Designing a minibinder against an anti-sigma factor antagonist

Our target is an anti-sigma factor antagonist, with this sequence: MAEEHMTDAQSTEQAPHPGSGLSVTATTAHDACVLTLAGEIDHDTGETLRHALDPSLTGRPRIVADLRQVTFMDSSGINILLTAHHTATAAGGWLRLAAPTPAVLRTLQIVGLDQIIDCRPTLQDALDG

We start from this minibinder: SKKAELRRLFYRRVEEFGIVASRERAERKLSDGLDYYDELPDASDEILDLVAKVFARMLLLPQ

Backbone model:
Amino acid sequence: MAEEHMTDAQSTEQAPHPGSGLSVTATTAHDACVLTLAGEIDHDTGETLRHALDPSLTGRPRIVADLRQVTFMDSSGINILLTAHHTATAAGGWLRLAAPTPAVLRTLQIVGLDQIIDCRPTLQDALDG
Amino acid sequence: SKKAELRRLFYRRVEEFGIVASRERAERKLSDGLDYYDELPDASDEILDLVAKVFARMLLLPQ
């Protein structure tokens, strides 16, 4: 039960299926959906990420993707994050990326996504606005 | 057309960024960018240049 921290902070359990290198936990803080991601974002796990970022499922146009435990991301992840950014912006919200690992930060910087999507070094920074 | 404009912008960004890639690899990434653009809701002309920049820079990632 534990719900919660009981608020919108209920965790949404995503059990990854075969090829599952990504886990997702959804909570709420500061009127934003916080997606805590762990593992790898690639072609095999991209659908899990896309589903978690779907605004019809989060119910909120304000999303923080916490990347602290994401060890790898390829161009599939870049495509999905870029789409989620535009969708959230169109709904009057935003997508922020928090705490990317060095490997993921390098990928973001190479393609320039860190200049497009608000990227913060910590979850607290992403939540503070 | 928007596809022709995206192609021009993409190769302009490849040149501006000094990216060295085979024609085959560059065409594959351009095709990915075109597919991405086609799937956007309400895509605008401003997004064309964004797509061109990001997908050109993806050529800097390992294949």

All the structures and binding changes here are a computational model's predictions, not experimental observations.

We begin with the binder mutation Leu61Glu, which is strongly disfavored by the calculation. Leu61 sits in a loop near the binder's C-terminus and rests against the target's Thr107, Ile110 and Val111. With glutamate there, the binder has no reliable placement on the target, probably because this largely nonpolar patch cannot compensate a charge for losing its water.

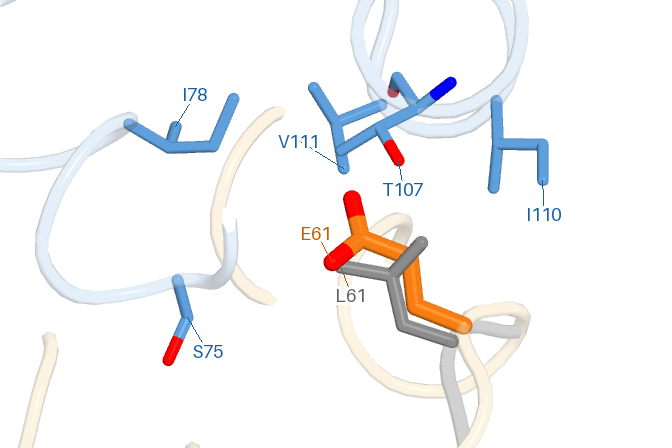
Leu61Glu is overlaid on the earlier pose, with the old side chain in gray, the new one in orange, and target residues Ser75, Ile78, Thr107, Ile110 and Val111 in blue. Only one of the repeated predictions is pictured each time, with dashes for its possible hydrogen bonds; the description keeps to bonds found in a majority of the models.

Val54Glu, in the binder's third helix, gives a large predicted loss. The valine only grazes the target's Ile78, Val111 and Ile116, yet the mutant yields no trustworthy complex. All three neighbors are hydrophobic, so even a lightly engaged position seems a costly place for a carboxylate.

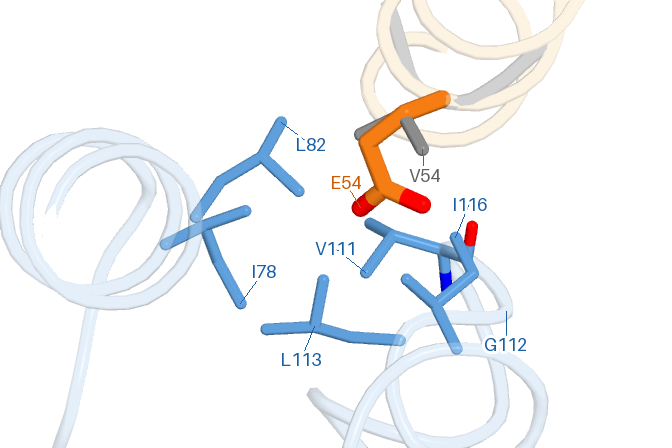
Val54Glu is overlaid on the earlier pose, near target residues including Ile78, Val111 and Ile116.

The Leu61Asn mutant is a far poorer predicted binder. Where leucine meets the target's Thr107, Ile110 and Val111, asparagine leaves the binding arrangement uncertain. Since asparagine is uncharged, the problem it shares with glutamate is likely the loss of a hydrophobic side chain.

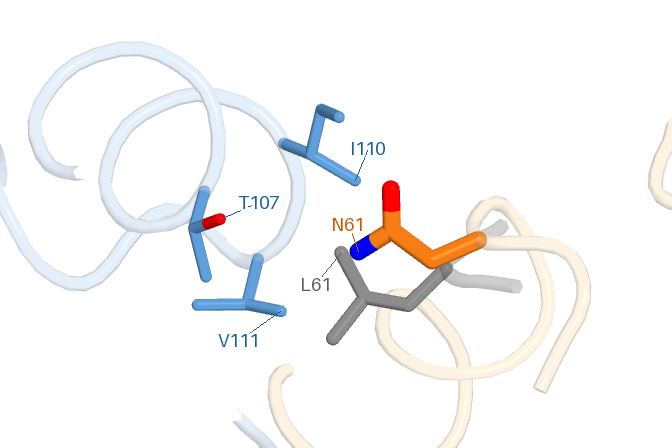
Leu61Asn is superimposed on the earlier pose, beside the target's Thr107, Ile110 and Val111.

Arg57Tyr, in the third helix, is predicted to be highly deleterious. The arginine lies against the target's Ile110 and Val111, while the mutant cannot be placed with confidence. We tend to think of arginine as a charge, but it also has a flexible hydrocarbon stem, which may follow this surface better than a rigid ring can.

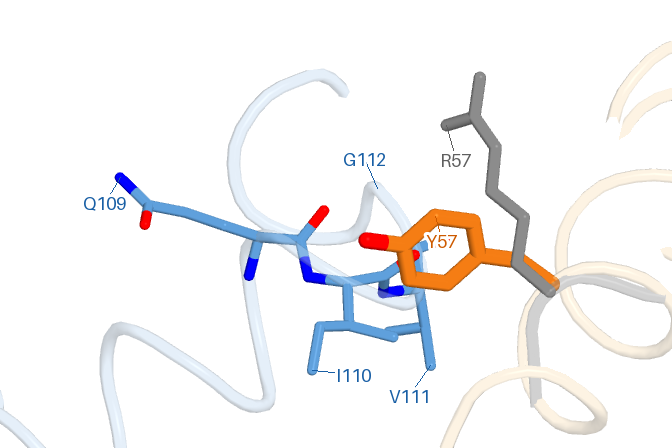
Arg57Tyr is laid onto the earlier pose, by the target's Gln109, Ile110, Val111 and Gly112.

Phe55Tyr, in the same helix, is favored by the calculation. Phenylalanine simply leans on the target's Asn79. Tyrosine keeps that contact, adds a hydrogen bond to Asn79 and reaches the target's Leu82, while the binder's Tyr36 picks up contact with the target's His86. A hydroxyl suits an amide neighbor, which plausibly explains the gain. We carry this mutant forward as the best design so far.

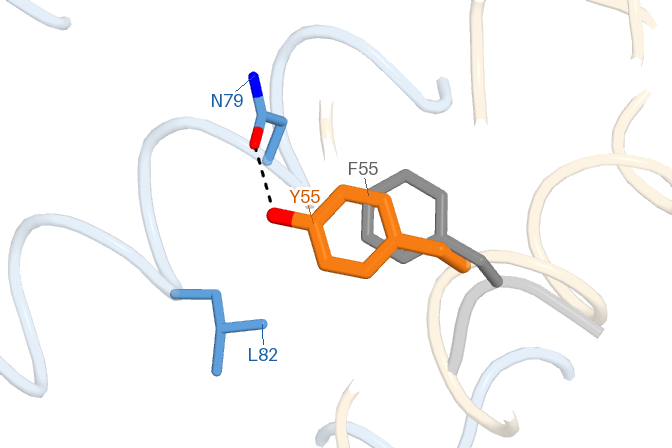
Phe55Tyr is shown with the target's Asn79 and Leu82.

In the binder's second helix, Asp32Asn brings a predicted loss. Aspartate just brushes the target's Asn79, and asparagine makes no lasting contact at all. The binder's Tyr55 also stops packing against Asn79, so removing the charge may act indirectly, by unsettling that region.

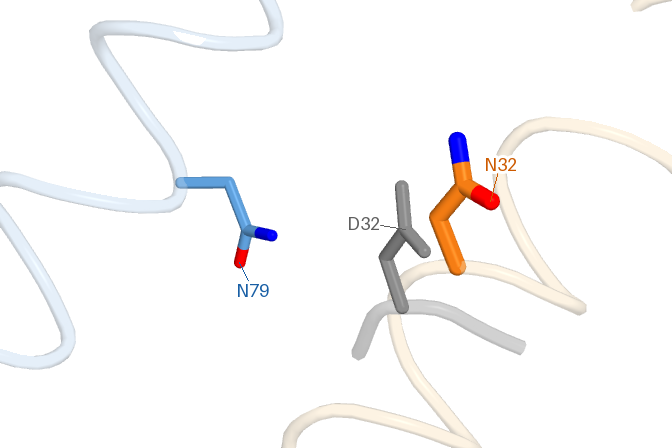
Asp32Asn appears beside the target's Asn79.

Tyr36Phe, also in the second helix, makes a better predicted binder. Tyrosine touches the target's Leu82, Thr83 and His86 and hydrogen-bonds to that histidine, whereas phenylalanine settles against Asn79, Leu82 and Thr83. Elsewhere, the binder's Lys29 loses a hydrogen bond to the target's Ser75, and the binder's Tyr55 loses its packing against Asn79 and Leu82. Perhaps the ring, freed of its hydroxyl, fits well enough to outweigh all this. The best design so far now carries Phe55Tyr and Tyr36Phe.

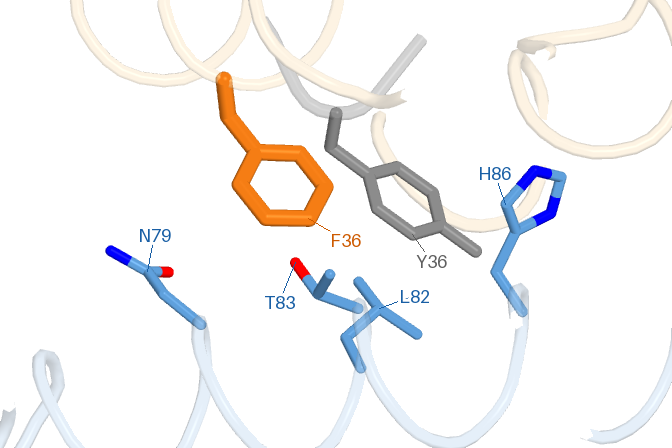
Tyr36Phe is shown among the target's Asn79, Leu82, Thr83 and His86.

Leu40Phe, in the loop after that helix, is disfavored by the calculation. Both side chains meet the target's Thr83 and His86, and the binder's Tyr55 even regains its packing against the target's Asn79. The contacts do not explain this loss.

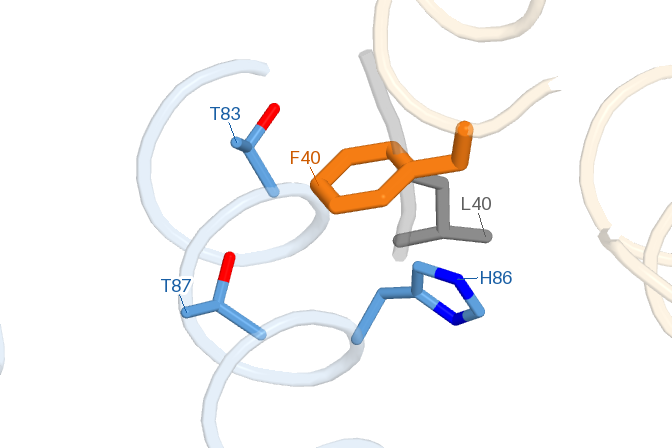
Leu40Phe is shown with the old binder laid onto the new pose, near the target's Thr83, His86 and Thr87.

Glu39Gln is predicted to be roughly neutral. At this position in the second helix, neither side chain keeps in touch with the target, which is presumably why the charge matters little. We keep the glutamate.

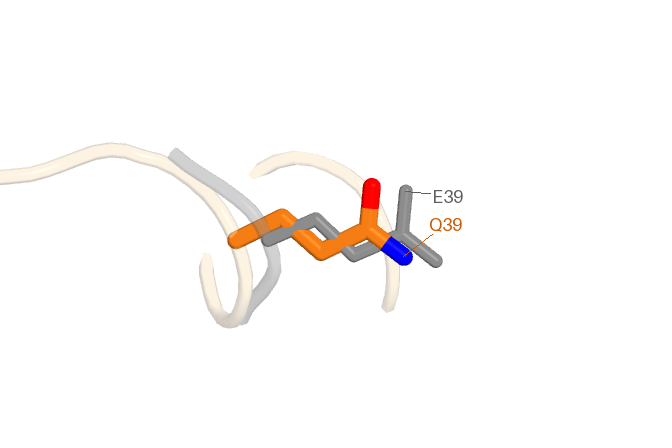
Glu39Gln is shown with no target residue close enough to draw.

With Leu50Phe, in the third helix, we get a large predicted loss. Leucine sits against the target's Ile116, and phenylalanine reaches Leu82 as well. The binder's Lys29 recovers its hydrogen bond to the target's Ser75, but the binder's Arg57 comes away from the target's Ile110. The bulkier ring may win its extra contact by shifting the helix.

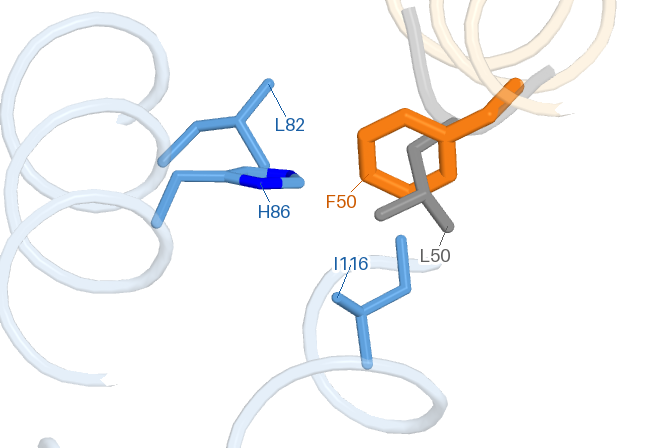
Leu50Phe appears with the target's Leu82, His86 and Ile116.

Arg57Tyr, now made on top of the two retained mutations, is strongly disfavored by the calculation. This time the modelled contacts are informative: arginine covers the target's Ile110 and Val111, but tyrosine holds only Val111. That supports the idea that a long, flexible side chain fits here.

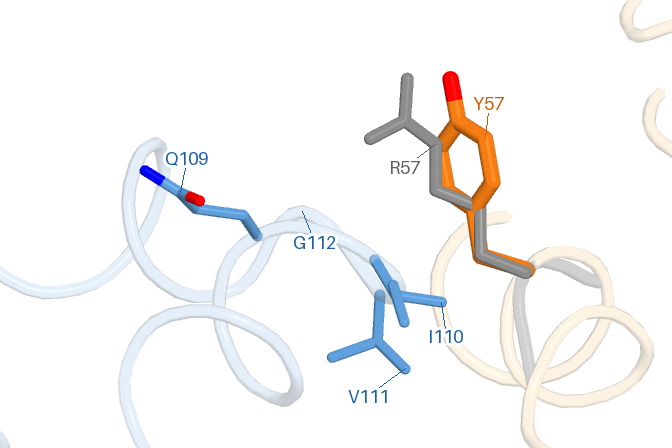
Arg57Tyr is shown alongside the target's Gln109, Ile110, Val111 and Gly112.

The Phe36Gln mutant is a poorer predicted binder. The ring lies against the target's Asn79, Leu82 and Thr83, while glutamine merely skims Asn79 and Thr83. The binder's Lys29 bonds to the target's Ser75 and its Pro41 meets the target's Ala90, but its Arg57 leaves the target's Ile110. A flexible amide seems a poor substitute for a broad nonpolar face.

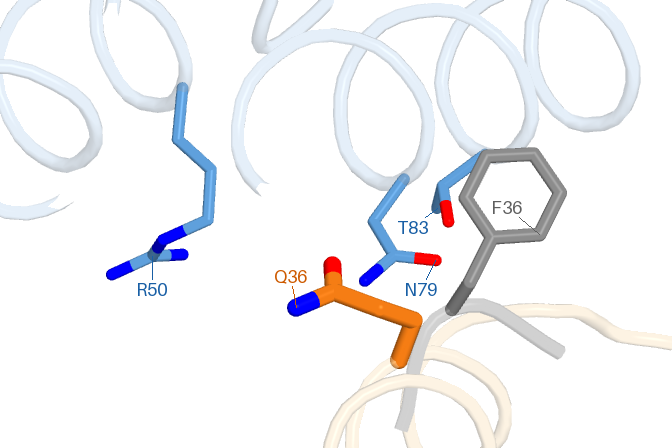
Phe36Gln is shown with the old binder laid onto the new pose, near the target's Arg50, Asn79 and Thr83.

Over in the binder's first helix, Arg13Tyr gives essentially no predicted change. Neither residue makes a stable contact with the target. The binder's Arg57 does slip off the target's Ile110, so losing that contact alone need not be costly. The mutation is not carried forward.

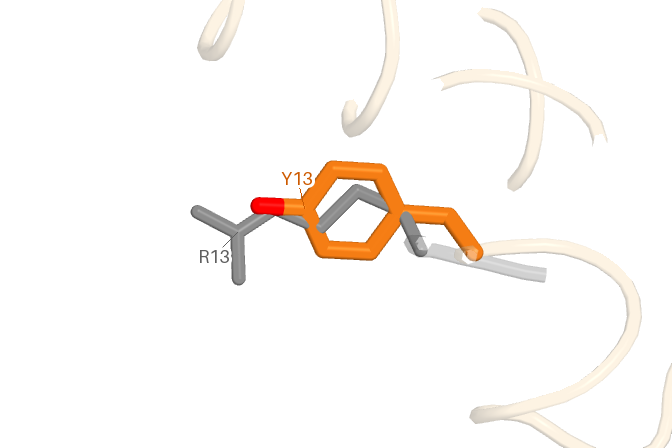
Arg13Tyr appears with no target residue near enough to draw.

Leu50Tyr is predicted to be highly deleterious. Like phenylalanine, tyrosine adds the target's Leu82 to the contact with Ile116. The binder's Lys29 bonds to the target's Ser75, and its Tyr55 also reaches Leu82. Both aromatic mutants thus add contacts yet fare badly, suggesting that a ring is a poor shape for this site.

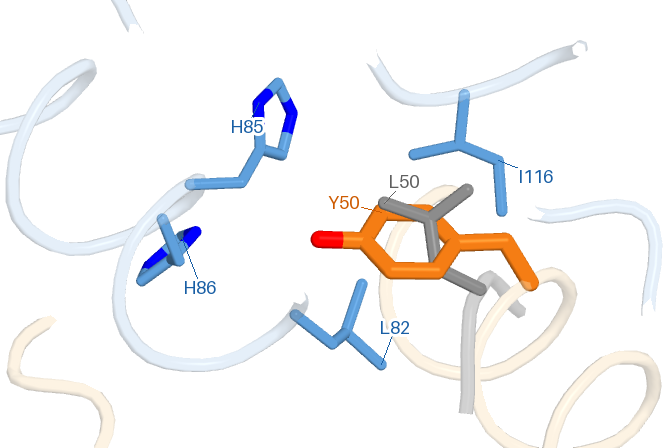
Leu50Tyr is shown with the target's Leu82, His85, His86 and Ile116.

Leu60Ala, at the end of the third helix, makes a far poorer predicted binder. Leucine presses against the target's Ile110, and with alanine no dependable bound structure emerges. Alanine is nonpolar too, but its methyl group is probably too short to cover the isoleucine.

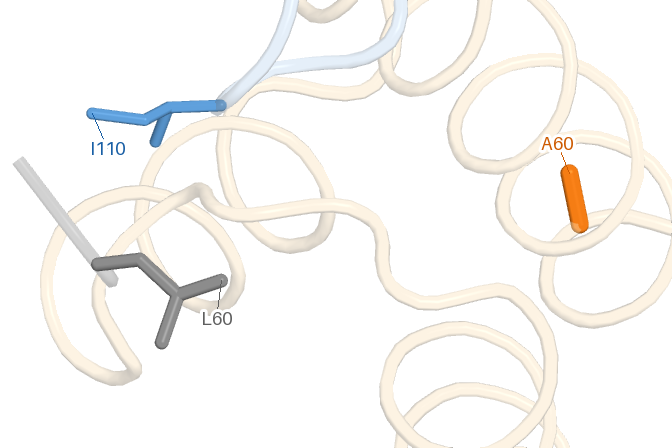
Leu60Ala is overlaid on the earlier pose, next to the target's Ile110.

Leu50Arg is disfavored by the calculation. Arginine gives up leucine's contact with the target's Ile116 and finds no steady partner. Meanwhile, the binder's Tyr55 meets the target's Leu82, and the target's Ser75 gains hydrogen bonds with the binder's Lys29 and, backbone to backbone, its Gln63. The loss is milder than with either ring, perhaps because arginine can bend out of the way.

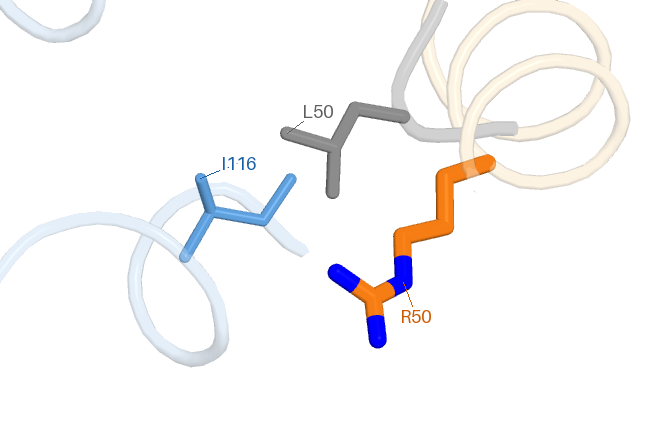
Leu50Arg is shown near the target's Ile116.

The best design overall therefore carries Tyr36Phe and Phe55Tyr. It is a far better predicted binder than the starting design, and its interface is modelled with confidence.

Here is its sequence: SKKAELRRLFYRRVEEFGIVASRERAERKLSDGLDFYDELPDASDEILDLVAKVYARMLLLPQ

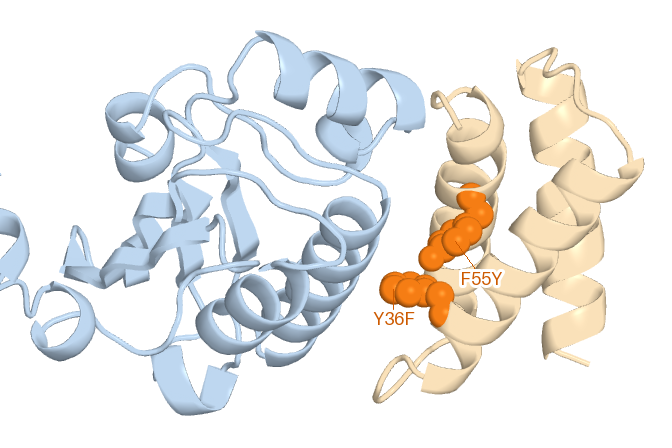
The whole final complex has the target in pale blue, the binder in pale orange, and the Tyr36Phe and Phe55Tyr side chains as orange spheres.

So what does this target want from a binder? The predictions favor aliphatic side chains of the appropriate length along the third helix and just beyond it. The binder's Arg57, Leu60 and Leu61 together cover the target's Ile110 and Val111, and its Leu50 meets the target's Ile116. The binder's Met58, which is never varied, rests on the target's Ser75 and Ile78.

Along the target helix from Asn79 to His86, the predictions favor a plain aromatic ring at binder position 36, a tyrosine at 55 that hydrogen-bonds to Asn79, and leucine over phenylalanine at 40. The backbone of the binder's Pro41 and Asp42 supplies hydrogen bonds to His86, and aspartate is preferred to asparagine at binder position 32.

The predictions disfavor polar side chains at binder positions 36 and 61, a negative charge at 54, a ring or an arginine at 50, tyrosine at 57 and a shortened side chain at 60. Throughout, matching the local shape and polarity appears to count for more than simply adding contacts.